The starting design is a nanobody modelled against a PqqD family protein from Gammaproteobacteria incertae sedis, which it meets with all three CDR loops and part of its framework.

Target sequence: MKMDLDKTKYFFRIVPFNAEGEQISVIDVLENFSANELDAWLGTVVALADGQHTVQELFDHLGGHYEAGPPESFETTLGSVFDRLLEAEVIRLGDEQVELPEYLAVPFNLQERETAIESMVSDGYITQEHLTKH

Starting nanobody: QVQLQESGGGLVQAGGSLRLSCAASGSSLSIIIMGWYRQAPGKQRELVAAILSNGRAIYANSVKGRFTISRDNAANTVYLQMNSLKPEDTAVYYCNVLALTSNGLIYQYWGQGTQVTVSS

Here is the predicted structure of the unmutated complex.
């Protein structure tokens, strides 16, 4: 069942992401850090999911790019993008601003990999057992 | 399209200072992340510092306490103040920008790079 999107909530990434030119990908840390490419709408929401903005602020920001106002399907399309990202556990909603750990705040492919992984283990984001088993 | 104009590199003695600048210009855009990366010969490009739109700064461990990143949001310009420079800081320094452009798409842009050489 599709849930009603509470646009007063802040939205934030809960997985790492890569940025390579125009391509945004999400990183599956449990599948050997494999990258999953996103289409442009999904990638845009993920890239903007910094925990510092509400869903409504995102709708207003993207909707403001249309000179004559957004098309009728804009609300439904962007809402569907959010539903997909929430169901896939790529983003989460919260009542307050969230300060992301560095490995989620900056594109993963632009960070020092070993340092980022050490922080993930230290924070309990992944376990050492996962790393040794592959 | 976004264009990046880097400046401020050069030759400096160990213990000296340099200030790098990178100005982003182009179509209407929302800059999400600005940062500095560096690459020494034979090494992979590595993060030096990044600054988020809200002013939060992130630094590589090797530069913490010596380098300061800042941004001027009105000018879409990022700065890197590099103090207490060491020979191991010698590298080409690259500006990187992640931006939402007027097309509604996310793009990552790299500058051409500016050489920083620290002599002992």

Residues are numbered sequentially along each chain, not by an antibody scheme. All structures and changes in binding described here are computed predictions, unconfirmed by experiment.

In CDR3, I106 rests against target I24, T44 and A47, while L98, L100 and Y107 meet target F17, H61 and E22, respectively. Binder Q108 hydrogen-bonds to the target backbone at A19 and G21. In CDR1, I32 lies on target L48. CDR2 is more polar: N54 hydrogen-bonds to target Q52, R56 pairs with target E99, and I58 leans on target E102. Framework residues Y37 and W110 both contact target L110. This is the first working design, and a trial replaces it only by improving predicted binding.

Trial 1 combines S53D and L105G, and predicted binding is reduced. Serine 53 only grazes target D50, and aspartate puts a negative charge beside that acidic residue. Glycine at 105 gives up the leucine's light contact with target A40 and T44. Repulsion and lost contact are both plausible costs, but the pair cannot separate them.

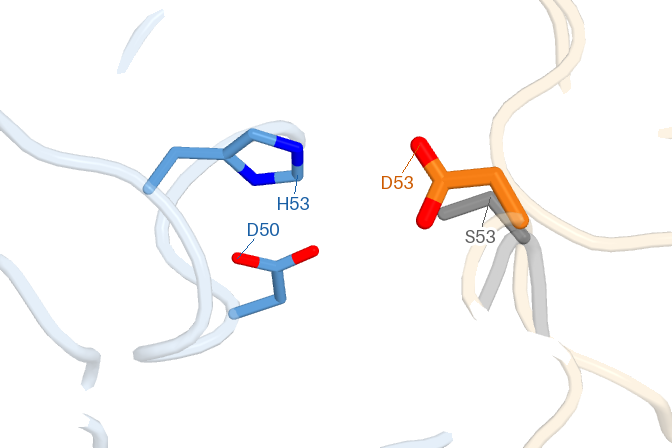
S53D near target D50 and H53, with the old side chain in gray, the new one in orange and target residues in blue. Only one of the repeated predictions is pictured each time, with dashes for its possible hydrogen bonds; the text goes by what most predictions agree on, which may be fewer bonds.

Trial 2 makes R56K, which is expected to give a weaker binder. Lysine keeps the packing and salt bridge with target E99 but lacks arginine's hydrogen bond to the backbone of target L100. Positive charge alone therefore seems insufficient here, and the side chain's hydrogen-bonding geometry may matter.

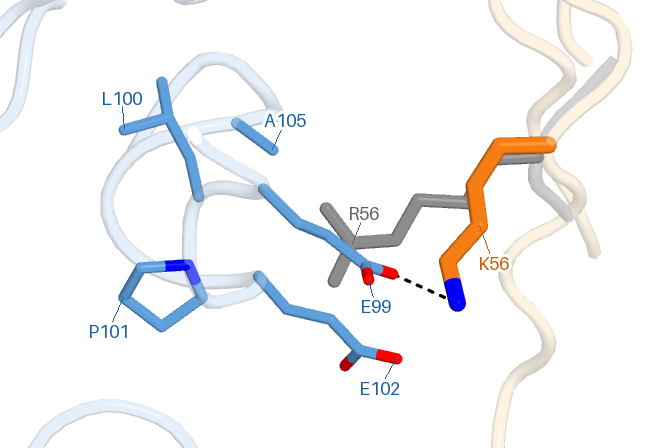
R56K beside target E99, L100 and P101.

In trial 3, I33V and S53G together reduce predicted binding. Isoleucine 33 brushes target A105, V106 and P107, and serine 53 brushes target D50. Neither smaller replacement holds a steady contact. Binder Q108 gains packing on target A19, apparently too little to compensate.

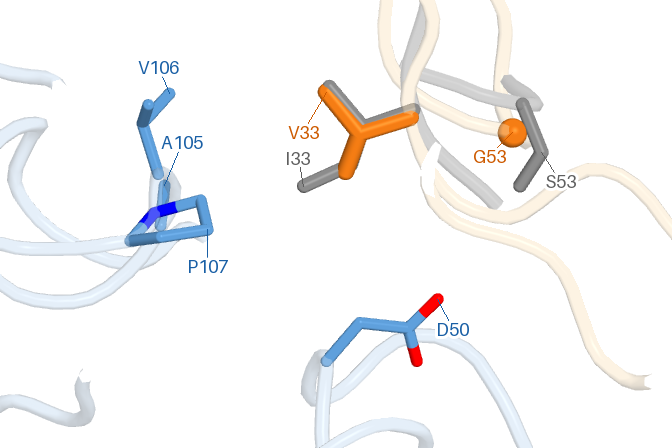
I33V and S53G with target D50, A105, V106 and P107.

Trial 4 tests T101G, and predicted binding is essentially unchanged, so the mutation is not kept. Both residues only skim target H65. Elsewhere, binder S53 gains a hydrogen bond to target D50 and binder N54 packs against target Q52, while binder Q108 loses its backbone bond with target G21. These shifts may roughly cancel.

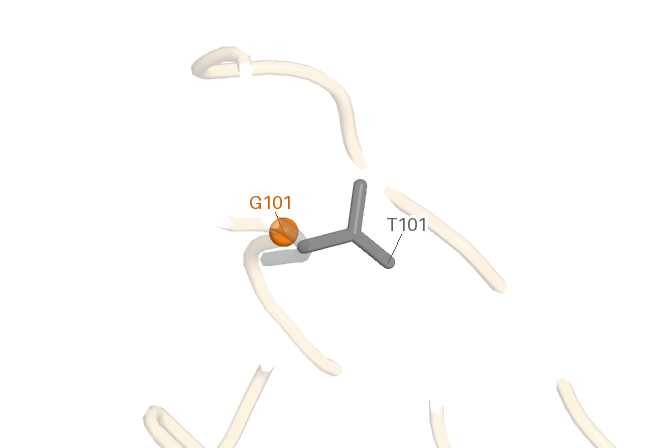
T101G, with no target residue close enough to be drawn.

Trial 5 pairs T101L with L105R, and predicted binding is improved. Residue 101 goes from skimming target H65 to hydrogen-bonding with it through the binder backbone. Arginine 105 settles against target A40, which leucine hardly reached; an arginine's long hydrocarbon stem can provide packing as well as carry a charge. Either mutation could be responsible, and both enter the working design.

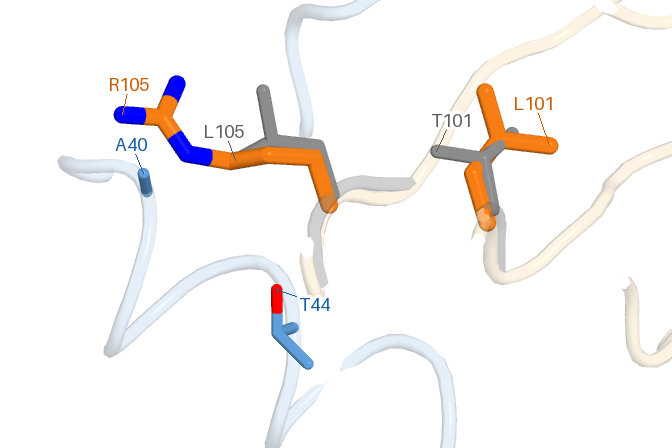
L105R and T101L, with target A40 and T44.

With S30R and R56I, trial 6 is expected to be a much weaker binder. Arginine 30 firms up a faint contact with target H61. Isoleucine 56, however, has no polar group to engage target E99 or the backbone of target L100, and only grazes target A105 and V106. CDR3 also loses contacts with target F17, I24 and G21. Removing the polar side chain at 56 is a likely cause, though S30R may contribute.

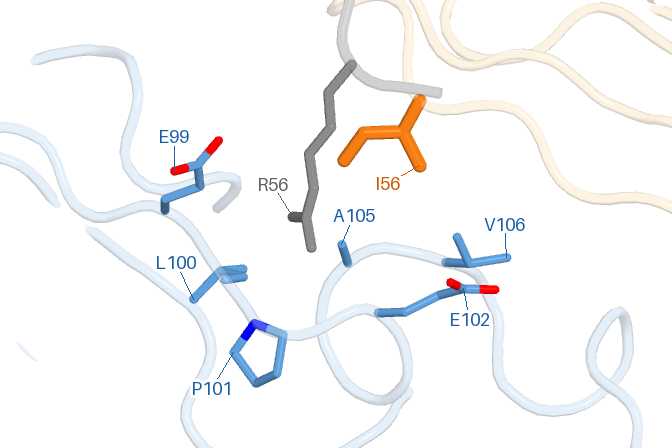
R56I among target E99, L100, A105 and V106.

Trial 7 introduces A50F and Q108R, and predicted binding is greatly reduced. Beforehand, alanine 50 lies just within reach of target V106, and glutamine 108 bonds to the target backbone at A19 and G21. The mutant cannot be placed reliably on the target, so there are no new contacts to interpret. Both replacements are larger, but crowding is only a guess.

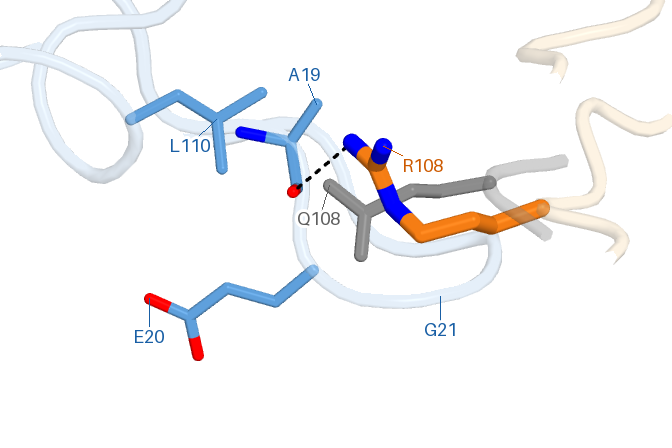
Q108R with target A19, E20, G21 and L110.

Trial 8 makes L100F and R105N, which reduce predicted binding. Phenylalanine keeps the leucine's contacts with target L48, H61 and L62 and adds target T44, while the short asparagine loses target A40. Hydrogen bonds also disappear between binder G104 and target T44, and between binder Q108 and target A19. The extra packing may come at the expense of the loop's overall fit.

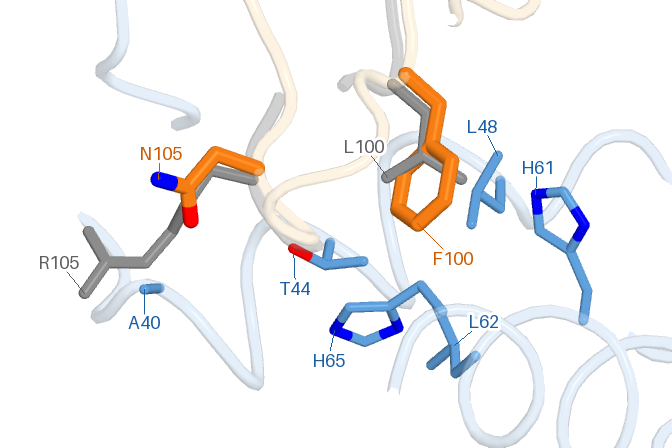
L100F and R105N with target A40, T44, L48, H61 and L62.

In trial 9, I33M alone is expected to give a weaker binder. Methionine packs against target V106 and P107, which isoleucine only brushes, and binder R105 gains a salt bridge with target E22. Yet binder L98 comes off target F17. A longer side chain at 33 may shift the neighbouring loop and cost more than it adds.

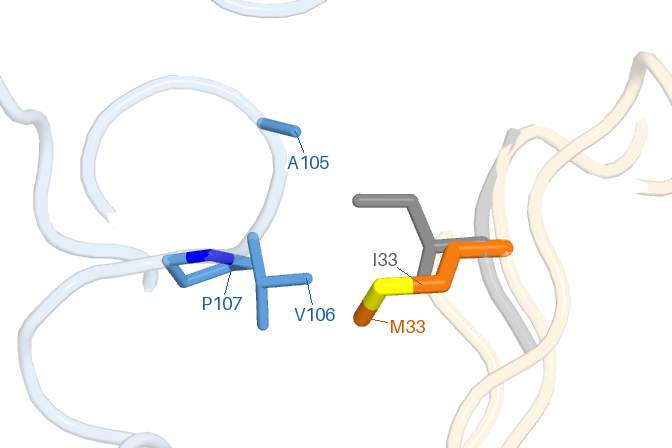
I33M beside target A105, V106 and P107.

Trial 10 tests Y107G, and predicted binding is improved. Tyrosine lies against target E22, whereas glycine only skims target G21 and E22. Binder Q108 loses its hydrogen bond to target A19, but an unfavorable approach between binder E46 and target E112 also disappears. The local contacts do not explain the gain; relief of that repulsion or a more adaptable loop might. The working design now carries G107.

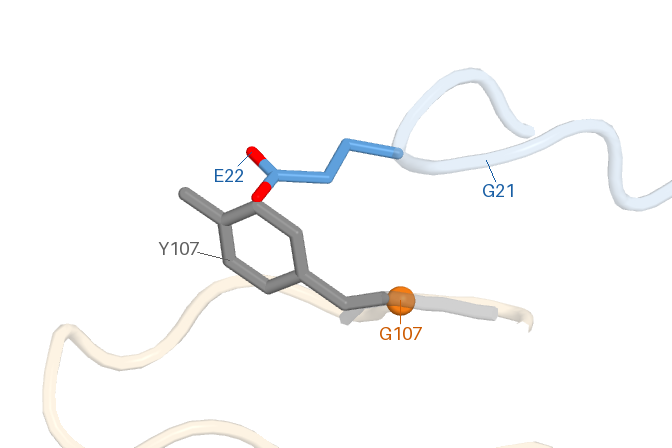
Y107G next to target G21 and E22.

Trial 11 combines I58F and G104L, and the result is expected to be a stronger binder. Phenylalanine 58 keeps target E102 and spreads onto target A105 and V106. Leucine 104 retains the backbone hydrogen bond to target T44 and adds packing on target L62 and Y66. Binder Y37 gains a bond to the backbone of target L110, although CDR2 loses its bond to target Q52 and its salt bridge with target E99. Both mutations cover more nonpolar surface, which plausibly outweighs these losses, and both are kept.

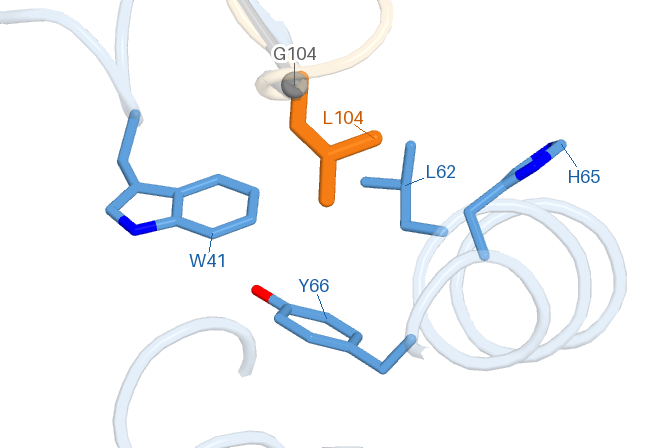
G104L with target W41, L62, H65 and Y66.

In trial 12, R56K and L98W sharply reduce predicted binding. Lysine forms a salt bridge with target E99 but loses arginine's packing there and its bond to target L100. Tryptophan trades the leucine's contact with target F17 for target A19, I24 and P107. Binder L29 also leaves target H65, binder Q108 stops packing on target A19, and binder Y37 loses its hydrogen bond. R56K was already unfavorable alone, and the larger drop suggests that bulk at 98 adds a cost.

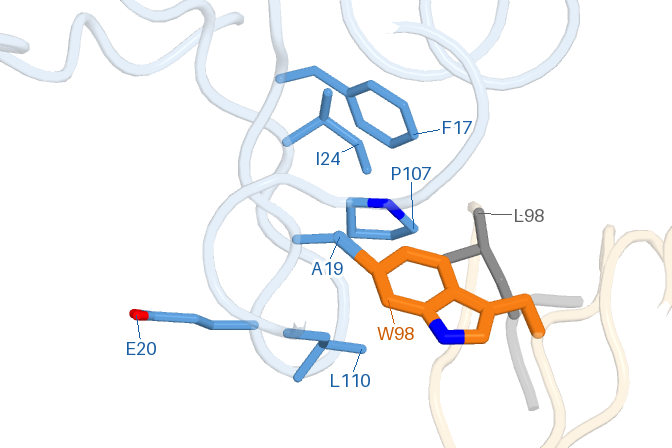
L98W among target F17, A19, I24 and P107.

Trial 13 pairs L29G with L100Y, and predicted binding is reduced. Glycine 29 gives up packing on target H65. Tyrosine 100 extends beyond target L48 to target T44, H61, L62 and H65, but binder L104 loses target Y66 and binder R105 loses target A40. As in trial 8, a ring at 100 coincides with losses further along CDR3, though neither trial isolates it.

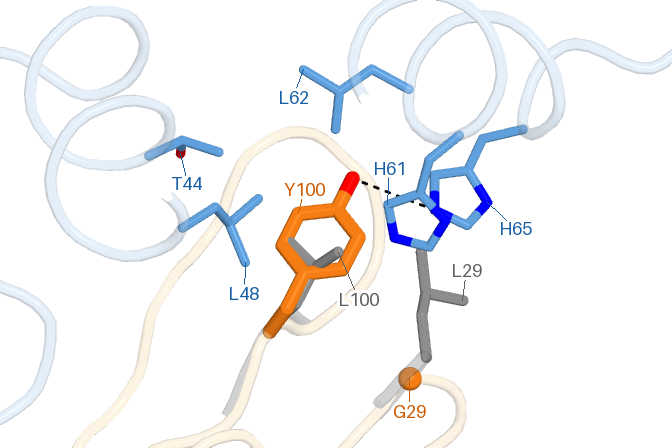
L100Y and L29G with target T44, L48, H61, L62 and H65.

With L29T and R56H, trial 14 leaves predicted binding about the same, and the working design stands. Threonine preserves packing on target H65 and adds a hydrogen bond to it. Histidine hydrogen-bonds to target E99, replacing arginine's packing there and its bond to target L100. Binder N54 regains target Q52 as binder Y37 loses its hydrogen bond. Another polar arrangement thus seems workable at 56, unless T29 is masking a cost.

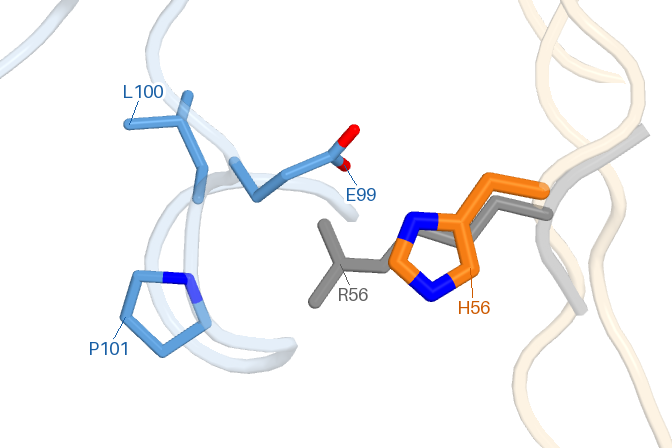
R56H beside target E99, L100 and P101.

Trial 15 introduces L98Y and G107R, giving what is expected to be a far weaker binder. Tyrosine leaves target F17, bonds to the backbone of target A19 and packs on target A19, P107 and L110. Arginine turns a faint contact with target E22 into packing and a salt bridge. Elsewhere, gains at target P107, E99 and H65 accompany losses at target L110, A105 and A19. The many new contacts do not explain the result. Losing target F17 and restoring bulk at 107 are both candidates.

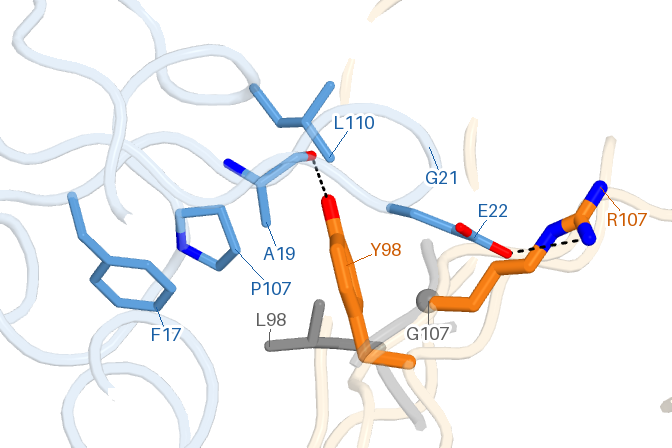
L98Y and G107R with target F17, A19, E22, P107 and L110.

In trial 16, R105Q leaves predicted binding essentially unchanged and is not adopted. Glutamine keeps arginine's packing on target A40 but cannot form its salt bridge with target E22. That bridge therefore seems to add little. Reaching target A40 may matter more, which also fits the paired trials with glycine and asparagine here.

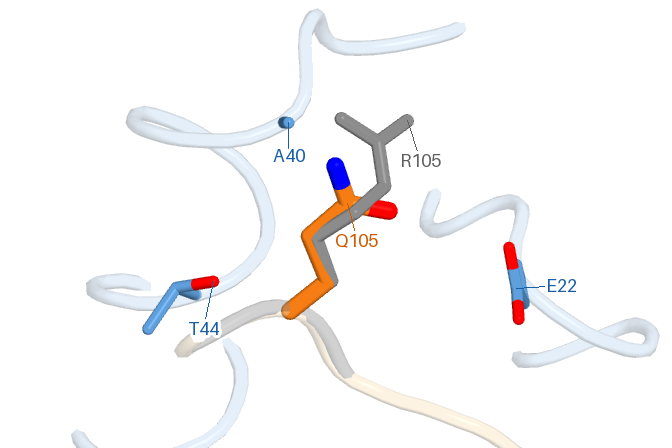
R105Q near target E22, A40 and T44.

Trial 17 makes L52F and L104I, and predicted binding is reduced. Phenylalanine 52 tightens a slight contact with target A105. Isoleucine 104 keeps target L62 and the backbone bond to target T44, but exchanges target Y66 for W41 and H65. Binder Y37 loses its hydrogen bond. Branching nearer the backbone may suit position 104 less well, although L52F could equally be responsible.

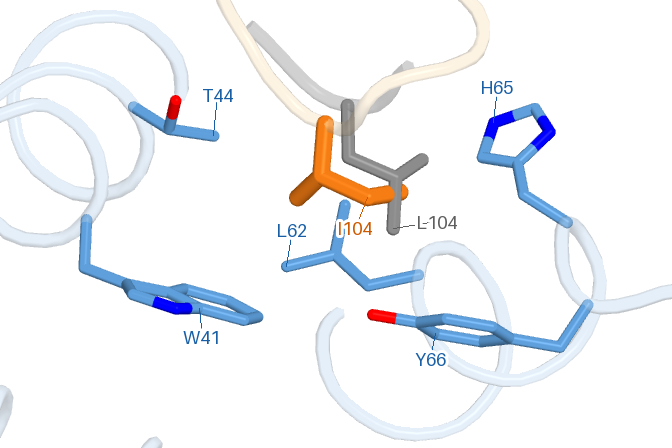
L104I among target W41, T44, L62, H65 and Y66.

Trial 18 combines L104W and I106L, which greatly reduce predicted binding. Tryptophan keeps the leucine's contacts, reaches target W41 and F74, and hydrogen-bonds to target Y66. Leucine 106 meets target I24, T44 and A47, just as isoleucine does. Binder Y37 loses its hydrogen bond, while other contacts form at target A19, V106 and P107. This does not account for so large a drop; strain from the large ring or a poorer fit at 106 is possible.

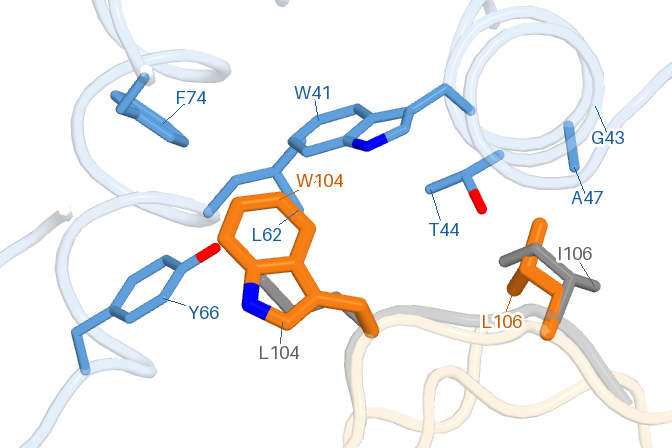
L104W and I106L with target W41, T44, A47, L62, Y66 and F74.

The best design overall is the one from trial 11, carrying I58F, T101L, G104L, L105R and Y107G. It is expected to be a much stronger binder than the start, and its interface is modelled with confidence.

Final nanobody: QVQLQESGGGLVQAGGSLRLSCAASGSSLSIIIMGWYRQAPGKQRELVAAILSNGRAFYANSVKGRFTISRDNAANTVYLQMNSLKPEDTAVYYCNVLALLSNLRIGQYWGQGTQVTVSS

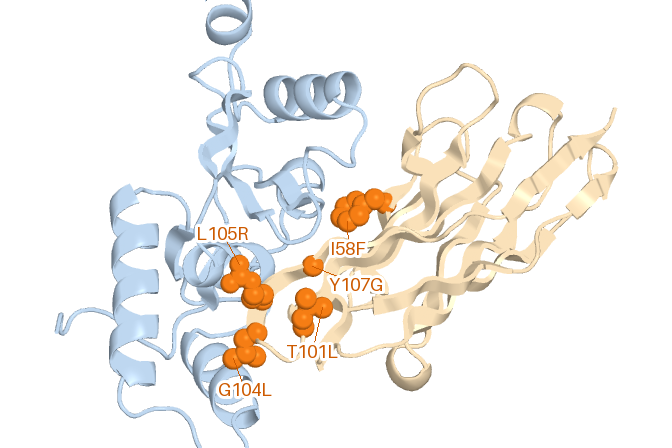
The whole final complex, with the target in pale blue, the binder in pale orange and side chains that differ from the start as orange spheres.

Against this target, the predictions favor medium-sized aliphatic side chains in CDR3: L98 on target F17, L100 on target L48, L104 on target L62 and Y66, and I106 on target I24, T44 and A47. Backbone hydrogen bonds tie binder positions 104 and 108 to target T44 and G21. Glycine is favored at 107, and 105 suits a side chain long enough to reach target A40, charged or not. Leucine at 101 is supported only in combination with R105.

Around that loop, binder L29 and I32 cover target H65 and L48, F58 offers an aromatic face to target E102, A105 and V106, and framework Y37 and W110 hold target L110. Binder position 56 appears to want arginine, or possibly histidine, facing target E99, and 33 fares best as isoleucine.

The predictions disfavor lysine at 56 and methionine at 33. With less certainty, because the mutations came in pairs, they also argue against aromatic rings at 98, 100 and 104, a nonpolar residue at 56, an acid beside target D50, and enlarging 50 and 108 together. Above all, they favor side chains that fit without displacing their neighbours' nonpolar contacts over those that simply touch more of the target.